User: The target is a PDZ domain-containing protein from an unclassified Mesorhizobium, possibly just one domain of it.

Target sequence: MELMVQLAEANTVSMRLIKGEGLLAGVVLTDISPDSAAYGRTDGAEIASVDPESNAAAAGLSAGDFIVSVDQHPVHSATQVAQSARRSDRLLLLGIFHGGGMQYVVVR

Starting nanobody: QVQLQESGGGLEQPGGSLRLSCATSGVTGRIFSIGWYRQAPGKQRELVATFYHGTIINYADFVEGRFTISRDNAKNTVYLQMNGLRPEDTAVYYCHAVIIDLEELLLINYWGQGTQVTVSS

The predicted pose of the binder on its target:
């Protein structure tokens, strides 16, 4: 039998995005994607999108950056980043994994 | 509706070459990542090469410089040039795209149907 009918193109698992609030307004966060070279190597959250008019963009955050700490406390998920950021209303000190190196970024 | 259509698979000799193509259509959001995975019989699907956040390229270690991912945005097509083929490259190769939907706050995965690559032993 040579007739093969492929009956489906499948959407597979969606990952939820989390909007940043307060000092992270304009940042959209996700857990680290399996497509990333950082998957399994870096713990934290990935920046999926940054509004170019936001304070986060002005501070130098960009899509593809990984947030690994908030106010010097390690974070392990997008939810934790969002929750930790709510504790501060004047500035955030973010530990960022960027281009293979660790750096700190202040968002005001 | 996002659709991914692979082509270019086939039979090759060790050391040979193939070029895989993935034509995309129906994309209305931003592409978060796009590239290629493969699955050999009895093995888990594994990443081969991706474009990530537009310009970042990620290759699996096993590629060892033999494969090159590229794209033609005017044709909405992503390519995998496969050189130095080995029997262990035998697998179904899948185009994979992740689309960001900022209104629904989702990353949505799409898979093509796959194209068979077979390298004789």
């Amino acid at each position: 039998m040579e007739l093969m009918v492929q009956l489906a193109e499948a959407n597979t698992v969606s990952m939820r995005l989390i909007k940043g609030e307060g000092l992270l307004a304009g940042v959209v966060l996700t857990d680290i994607s399996p497509d990333s070279a950082a998957y399994g190597r870096t713990d934290g959250a990935e920046i999926a999108s940054v509004d170019p008019e936001s304070n986060a963009a002005a501070a130098g955050l960009s899509a593809g950056d990984f947030i690994v700490s908030v106010d010097q406390h390690p974070v392990h998920s997008a939810t934790q980043v969002a929750q930790s950021a709510r504790r501060s209303d004047r500035l955030l000190l973010l530990g960022i994994f960027h281009g293979g190196g660790m750096q700190y970024v202040v968002v005001r | 509706q996002v659709q991914l259509q692979e082509s270019g698979g086939g039979l090759e000799q060790p050391g040979g070459s193939l070029r895989l193509s993935c034509a995309t259509s129906g994309v209305t959001g931003r592409i978060f990542s796009i590239g290629w995975y493969r699955q050999a019989p009895g093995k888990q699907r594994e990443l081969v090469a991706t474009f990530y956040h537009g310009t970042i390229i990620n290759y699996a270690d096993f590629v060892e410089g033999r494969f090159t991912i590229s794209r033609d945005n005017a044709k909405n097509t992503v390519y995998l040039q496969m050189n130095g083929l080995r029997p262990e490259d035998t697998a179904v190769y899948y185009c994979h795209a992740v689309i960001i939907d900022l209104e629904e706050l989702l990353l949505i995965n799409y898979w093509g149907q796959g194209t068979q690559v077979t390298v004789s032993s």

How does the nanobody sit?

Reply: All structures and binding effects here are computed predictions, not experimental findings. Numbering is sequential along each chain, without an antibody scheme.

CDR3 runs alongside a target loop, with L105 and L107 forming backbone hydrogen bonds to the target's L17 and M15. Nearby, the binder's L102 rests on target V28, and its F32 and I100 on target A48. A more polar patch surrounds the target's acidic D35 and E46. The binder's S33, Y37 and N58 hydrogen-bond to D35, and its Y52 and H53 to E46.

User: What does L102R+Y110F do to binding?

Reply: Predicted binding suffers badly. The model cannot place this variant reliably, so there are no new contacts to read. CDR3's L102 lies against the target's V28, and Y110 against its N11. Putting a charge beside nonpolar valine may be costly, though losing the tyrosine hydroxyl could also matter.

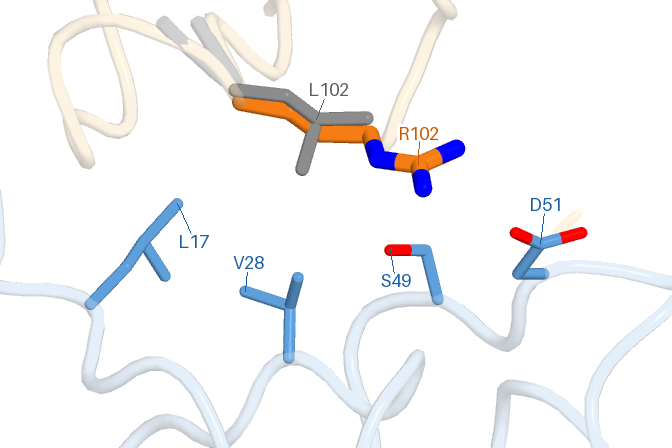
L102R near target L17, V28, S49 and D51, with the old side chain gray, the new one orange and target residues blue. The close-ups each come from a single predicted structure, whose polar contacts are dashed; the text follows the consensus of the predictions, so the two can differ.

User: Does T50R+L106Y strengthen the hold?

Reply: No, predicted binding stays roughly where it is, and the starting design is kept. CDR2 position 50 only grazes the target's D35, even as arginine. Y106 keeps leucine's contact with target R16 and trades S14 for V13. CDR3 gains hydrogen bonds to target S14, while the binder's Y37, L47 and N58 lose contacts with D35, so the changes may cancel.

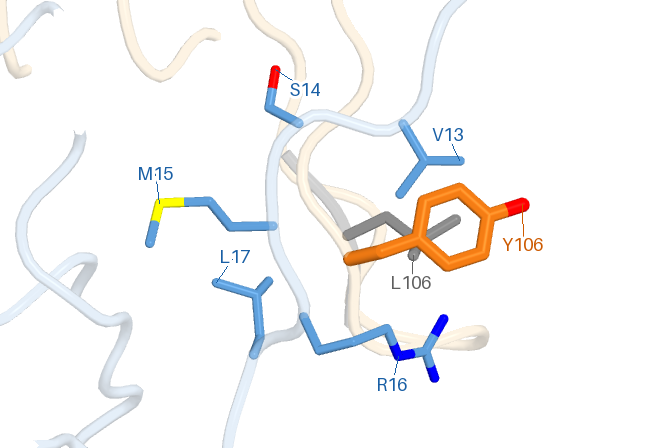
L106Y beside target residues V13 to L17.

User: Is binding preserved in the L105I+L107V variant?

Reply: No, it is predicted to fall sharply, and no dependable pose emerges. Both leucines pair their backbones with the target and touch its L17. Isoleucine and valine are also nonpolar but branch closer to the backbone, and valine is shorter, which may spoil the fit.

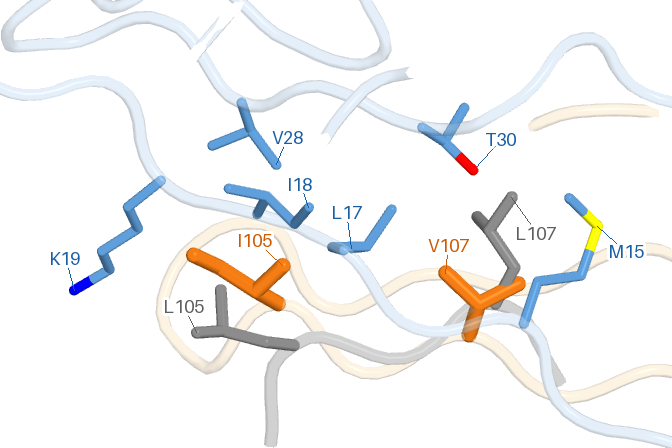
L105I+L107V near target M15, L17, K19 and T30, with the variant laid onto the earlier design's pose.

User: Does S33A+Y52R tighten or loosen the complex?

Reply: It tightens the modelled complex greatly, making this the best design so far. CDR2's Y52 touches the target's D35 and hydrogen-bonds to its E46, whereas R52 forms salt bridges with both and a hydrogen bond to target S33. In CDR1, alanine gives up serine's hydrogen bond to D35. A positive charge between the acids plausibly explains the gain, though the swaps arrive together.

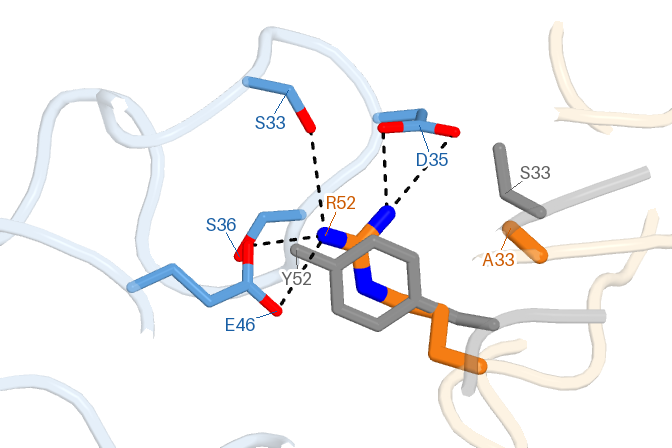
S33A+Y52R near target S33, D35, S36 and E46.

User: How would you characterise R30E+R52Y?

Reply: Predicted binding suffers heavily, so the previous design stays. Tyrosine still hydrogen-bonds to the target's E46, but the salt bridges vanish. In CDR1, R30 only brushes target S49, and E30 finds no lasting partner. Losing R52 seems the likelier cause, though the added acid may contribute.

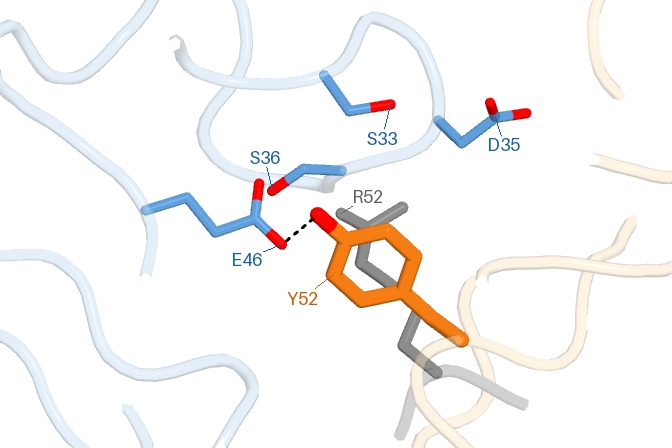
R52Y near target S33, D35, S36 and E46.

User: Does R30P+H96Y+N109R strengthen binding?

Reply: Yes, in the prediction, and it becomes the best design so far. At the base of CDR3, H96 scarcely reaches the target's D35, while the longer tyrosine hydrogen-bonds to it. Position 109 trades a hydrogen bond with the target's V13 backbone for backbone pairing with T12. P30 makes no lasting contact, and the binder's L47 and N58 regain contacts with D35. Fuller engagement of D35 may help, but no swap can take sole credit.

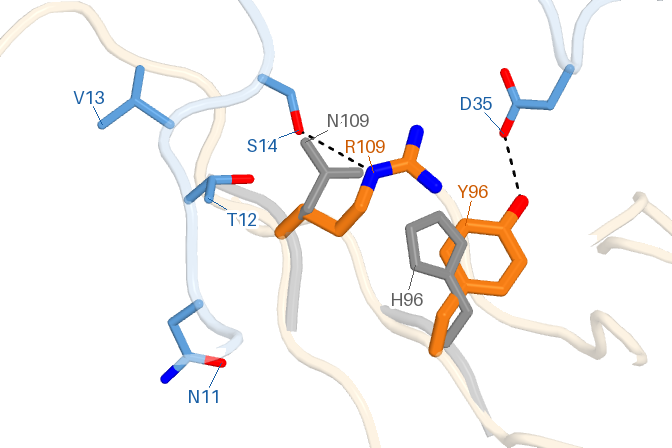
H96Y+N109R near target N11 to S14 and D35.

User: Does binding survive R52Y+D101E+L106I?

Reply: It is greatly reduced in the model, and the swaps are dropped. Y52 again forfeits the salt bridges to the target's D35 and E46. In CDR3, position 101 loses a faint contact with target L17, and 106 shifts from target R16 to V13. Another large loss involving R52Y strengthens the case for arginine.

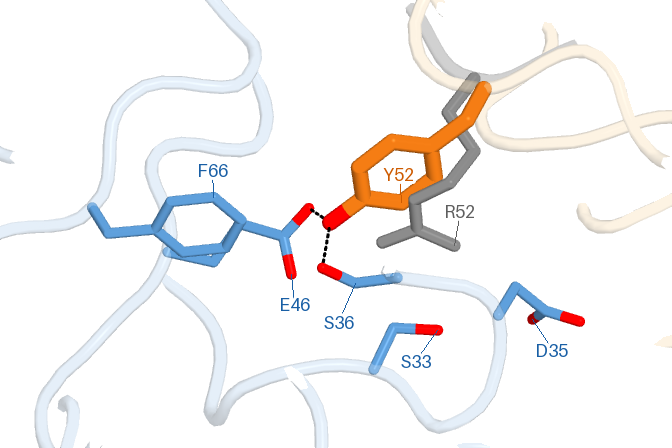
R52Y near target S33, D35, S36, E46 and F66.

User: Does L107H make the complex tighter or looser?

Reply: The modelled complex loosens, so leucine stays. Histidine keeps the backbone pairing and the contacts with target M15, L17 and T30, even adding a hydrogen bond to T30, while the binder's I100 leaves target A48. A flat, polar ring probably fits this largely nonpolar spot less well, and the extra bond does not compensate.

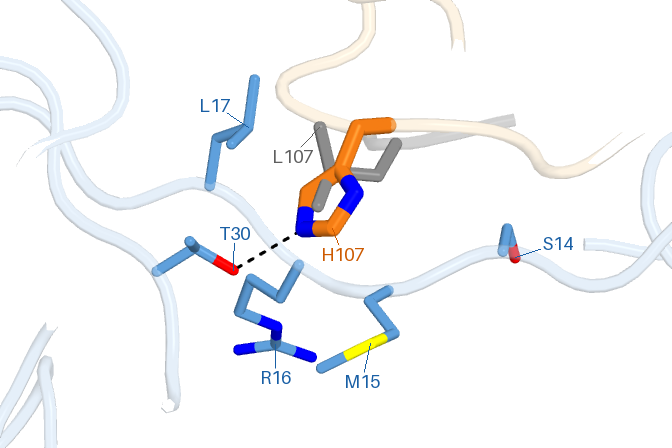
L107H near target M15, L17 and T30.

User: What is the effect of L105F+L106F+L107F?

Reply: Predicted binding drops steeply, and none is kept. F105 retains its backbone bond, but its side chain moves from the target's L17 toward V28, which the binder's L102 no longer touches. F106 leaves target R16, and F107 loses the backbone pairing with M15. Together, the rings seem too bulky for this stretch.

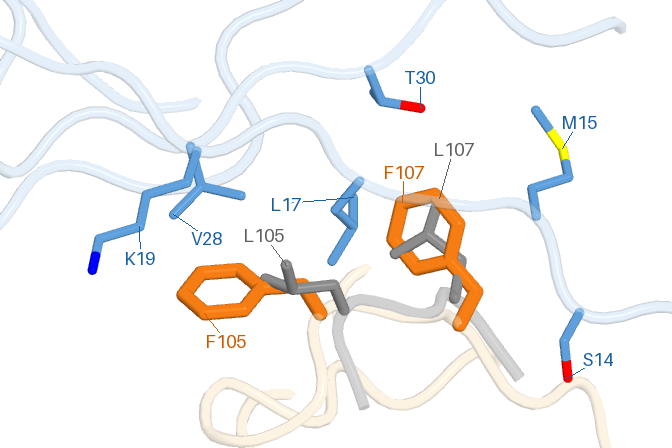
L105F+L107F near target M15, L17, K19, V28 and T30.

User: Does A33S+R109D give a firmer hold?

Reply: No, predicted binding gets much weaker, and the variant is set aside. The binder's S33, like alanine, only skims target D35. D109 keeps the backbone pairing with target T12 and adds a hydrogen bond to S14. However, the binder's Y96 and L47 lose contacts with D35, and N58 with target A37. The contacts around the swaps do not explain so large a loss.

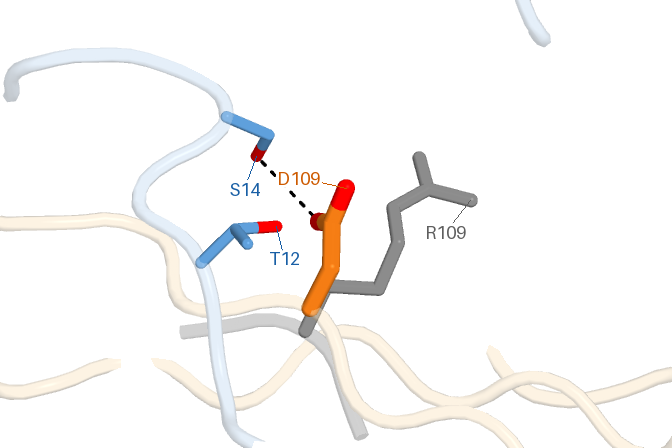
R109D near target T12 and S14.

User: Is binding maintained with L106F+R109V?

Reply: Yes, it is essentially preserved in the model, and the best design so far is unchanged. F106 keeps the contact with target R16 and adds V13. V109 still pairs with the target's T12 and also touches S14. Since that pairing uses the backbone, it apparently does not require arginine.

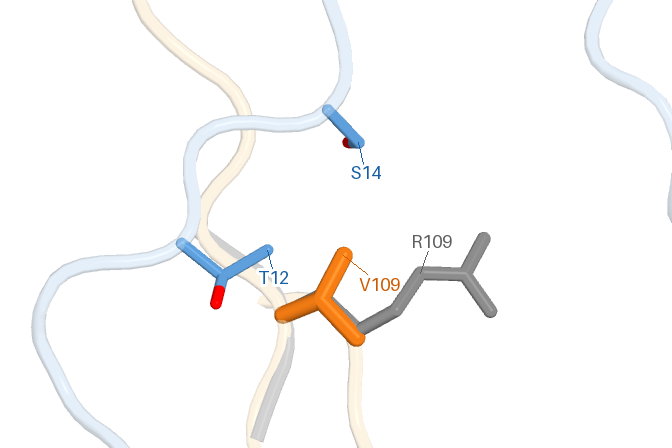
R109V near target T12 and S14, with the old binder laid onto the new pose.

User: Which way does I56F+Y96R+D101W move the complex?

Reply: It is predicted to loosen, so the swaps are not kept. CDR2's F56 sits more fully against the target's G64, while W101 has no steady partner. R96 replaces tyrosine's hydrogen bond with a salt bridge to target D35, but R52 loses its own bridge there. The arginines may compete for the same acid, though the other swaps cloud that reading.

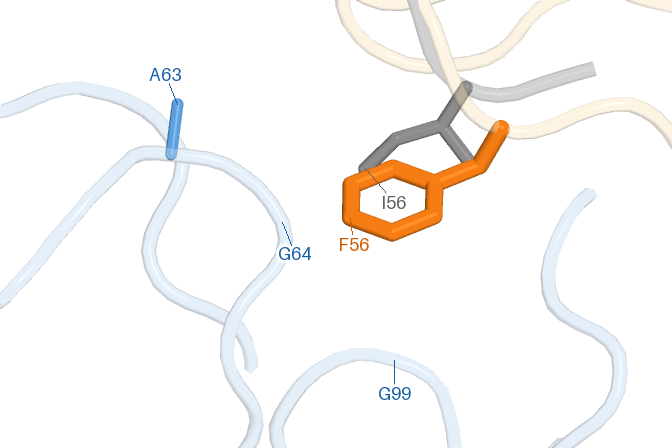
I56F near target A63, G64 and G99.

User: How does D101Y+L102I+L107V affect binding?

Reply: Predicted binding suffers severely, and the variant is discarded. Y101 makes no lasting contact, and I102 leaves the target's V28. V107 loses target T30 and pairs with V13 instead of M15, while the binder's L105 lets go of target L17. CDR3 appears to slip along the target, suggesting that shape matters even among nonpolar side chains.

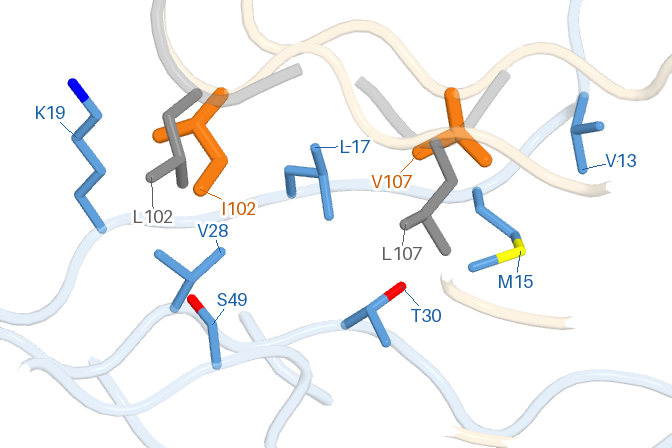
L102I+L107V near target V13, M15, L17, V28 and T30.

User: Does L105I+L107F strengthen the grip?

Reply: No, the model predicts much weaker binding, so both leucines remain. I105 touches target L17, I18 and K19 but loses its backbone bond. F107 shifts its pairing from target M15 to V13, and contacts around target D35 and A37 thin out. The new side-chain contacts apparently cannot make up for the disturbed backbone alignment.

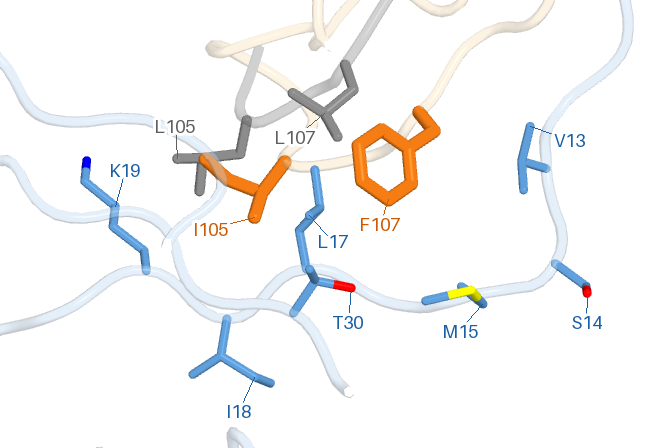
L105I+L107F near target V13, M15, L17, K19 and T30.

User: Is binding preserved with I31F+H53N?

Reply: No, predicted binding is reduced, and neither swap is kept. CDR1 position 31 has no steady target contact either way. In CDR2, asparagine still touches the target's A63 and G64 but loses histidine's hydrogen bond to E46 and its contact with A48. The smaller side chain may lack the reach, although I31F could act indirectly.

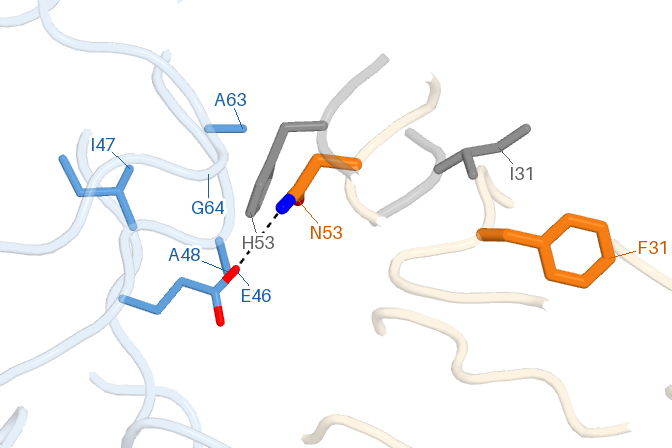
I31F+H53N with target E46, I47, A48, A63 and G64.

User: Does A33S alone tighten or loosen the complex?

Reply: It tightens the modelled complex and is carried forward. Where alanine only grazes the target's D35, the serine hydroxyl hydrogen-bonds to it. The binder's R52 also trades its bond to target S33 for one to the D35 backbone. This suggests that Y52R drives the gain in S33A+Y52R, and that R109D, alone or in combination, causes the loss in A33S+R109D.

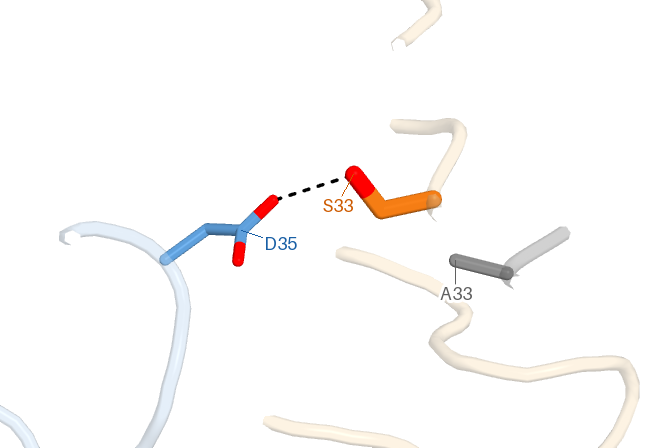
A33S beside target D35.

User: Which design is best overall?

Reply: That last variant, which differs from the start by R30P+Y52R+H96Y+N109R. It is predicted to bind much better, with a confidently modelled interface.

Final sequence: QVQLQESGGGLEQPGGSLRLSCATSGVTGPIFSIGWYRQAPGKQRELVATFRHGTIINYADFVEGRFTISRDNAKNTVYLQMNGLRPEDTAVYYCYAVIIDLEELLLIRYWGQGTQVTVSS

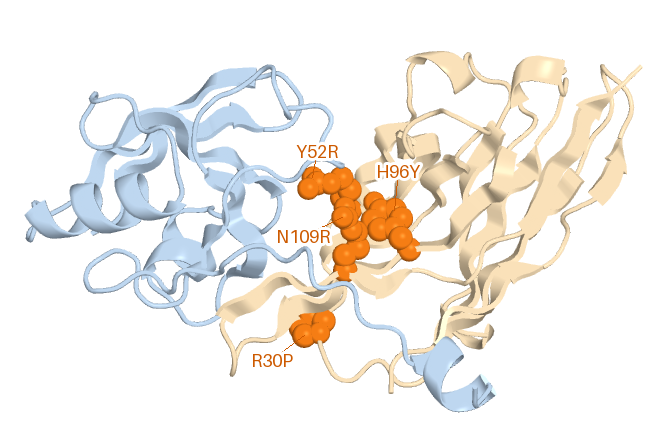
The final complex, with the target pale blue, the binder pale orange and side chains that differ from the start as orange spheres.

User: What does this target want from a binder?

Reply: At the target's acidic D35 and E46, the predictions favor arginine at binder position 52, bridging both. Around it they favor uncharged hydrogen-bond donors: S33, N58 and Y96 for D35, and H53 for E46.

Along the target's M15, L17, V28 and T30, they favor leucines at binder positions 102, 105 and 107, with backbone pairing to M15 and L17 intact. The binder's F32 and I100 add nonpolar cover over target A48. Positions 106 and 109 appear more flexible, accepting phenylalanine and valine together.

The predictions argue against histidine at 107 and, less certainly because the swaps come in groups, against other replacements of those leucines, tyrosine at 52, asparagine at 53, arginine at 96 and aspartate at 109. An added hydrogen bond or salt bridge seems to help only when the surrounding fit survives.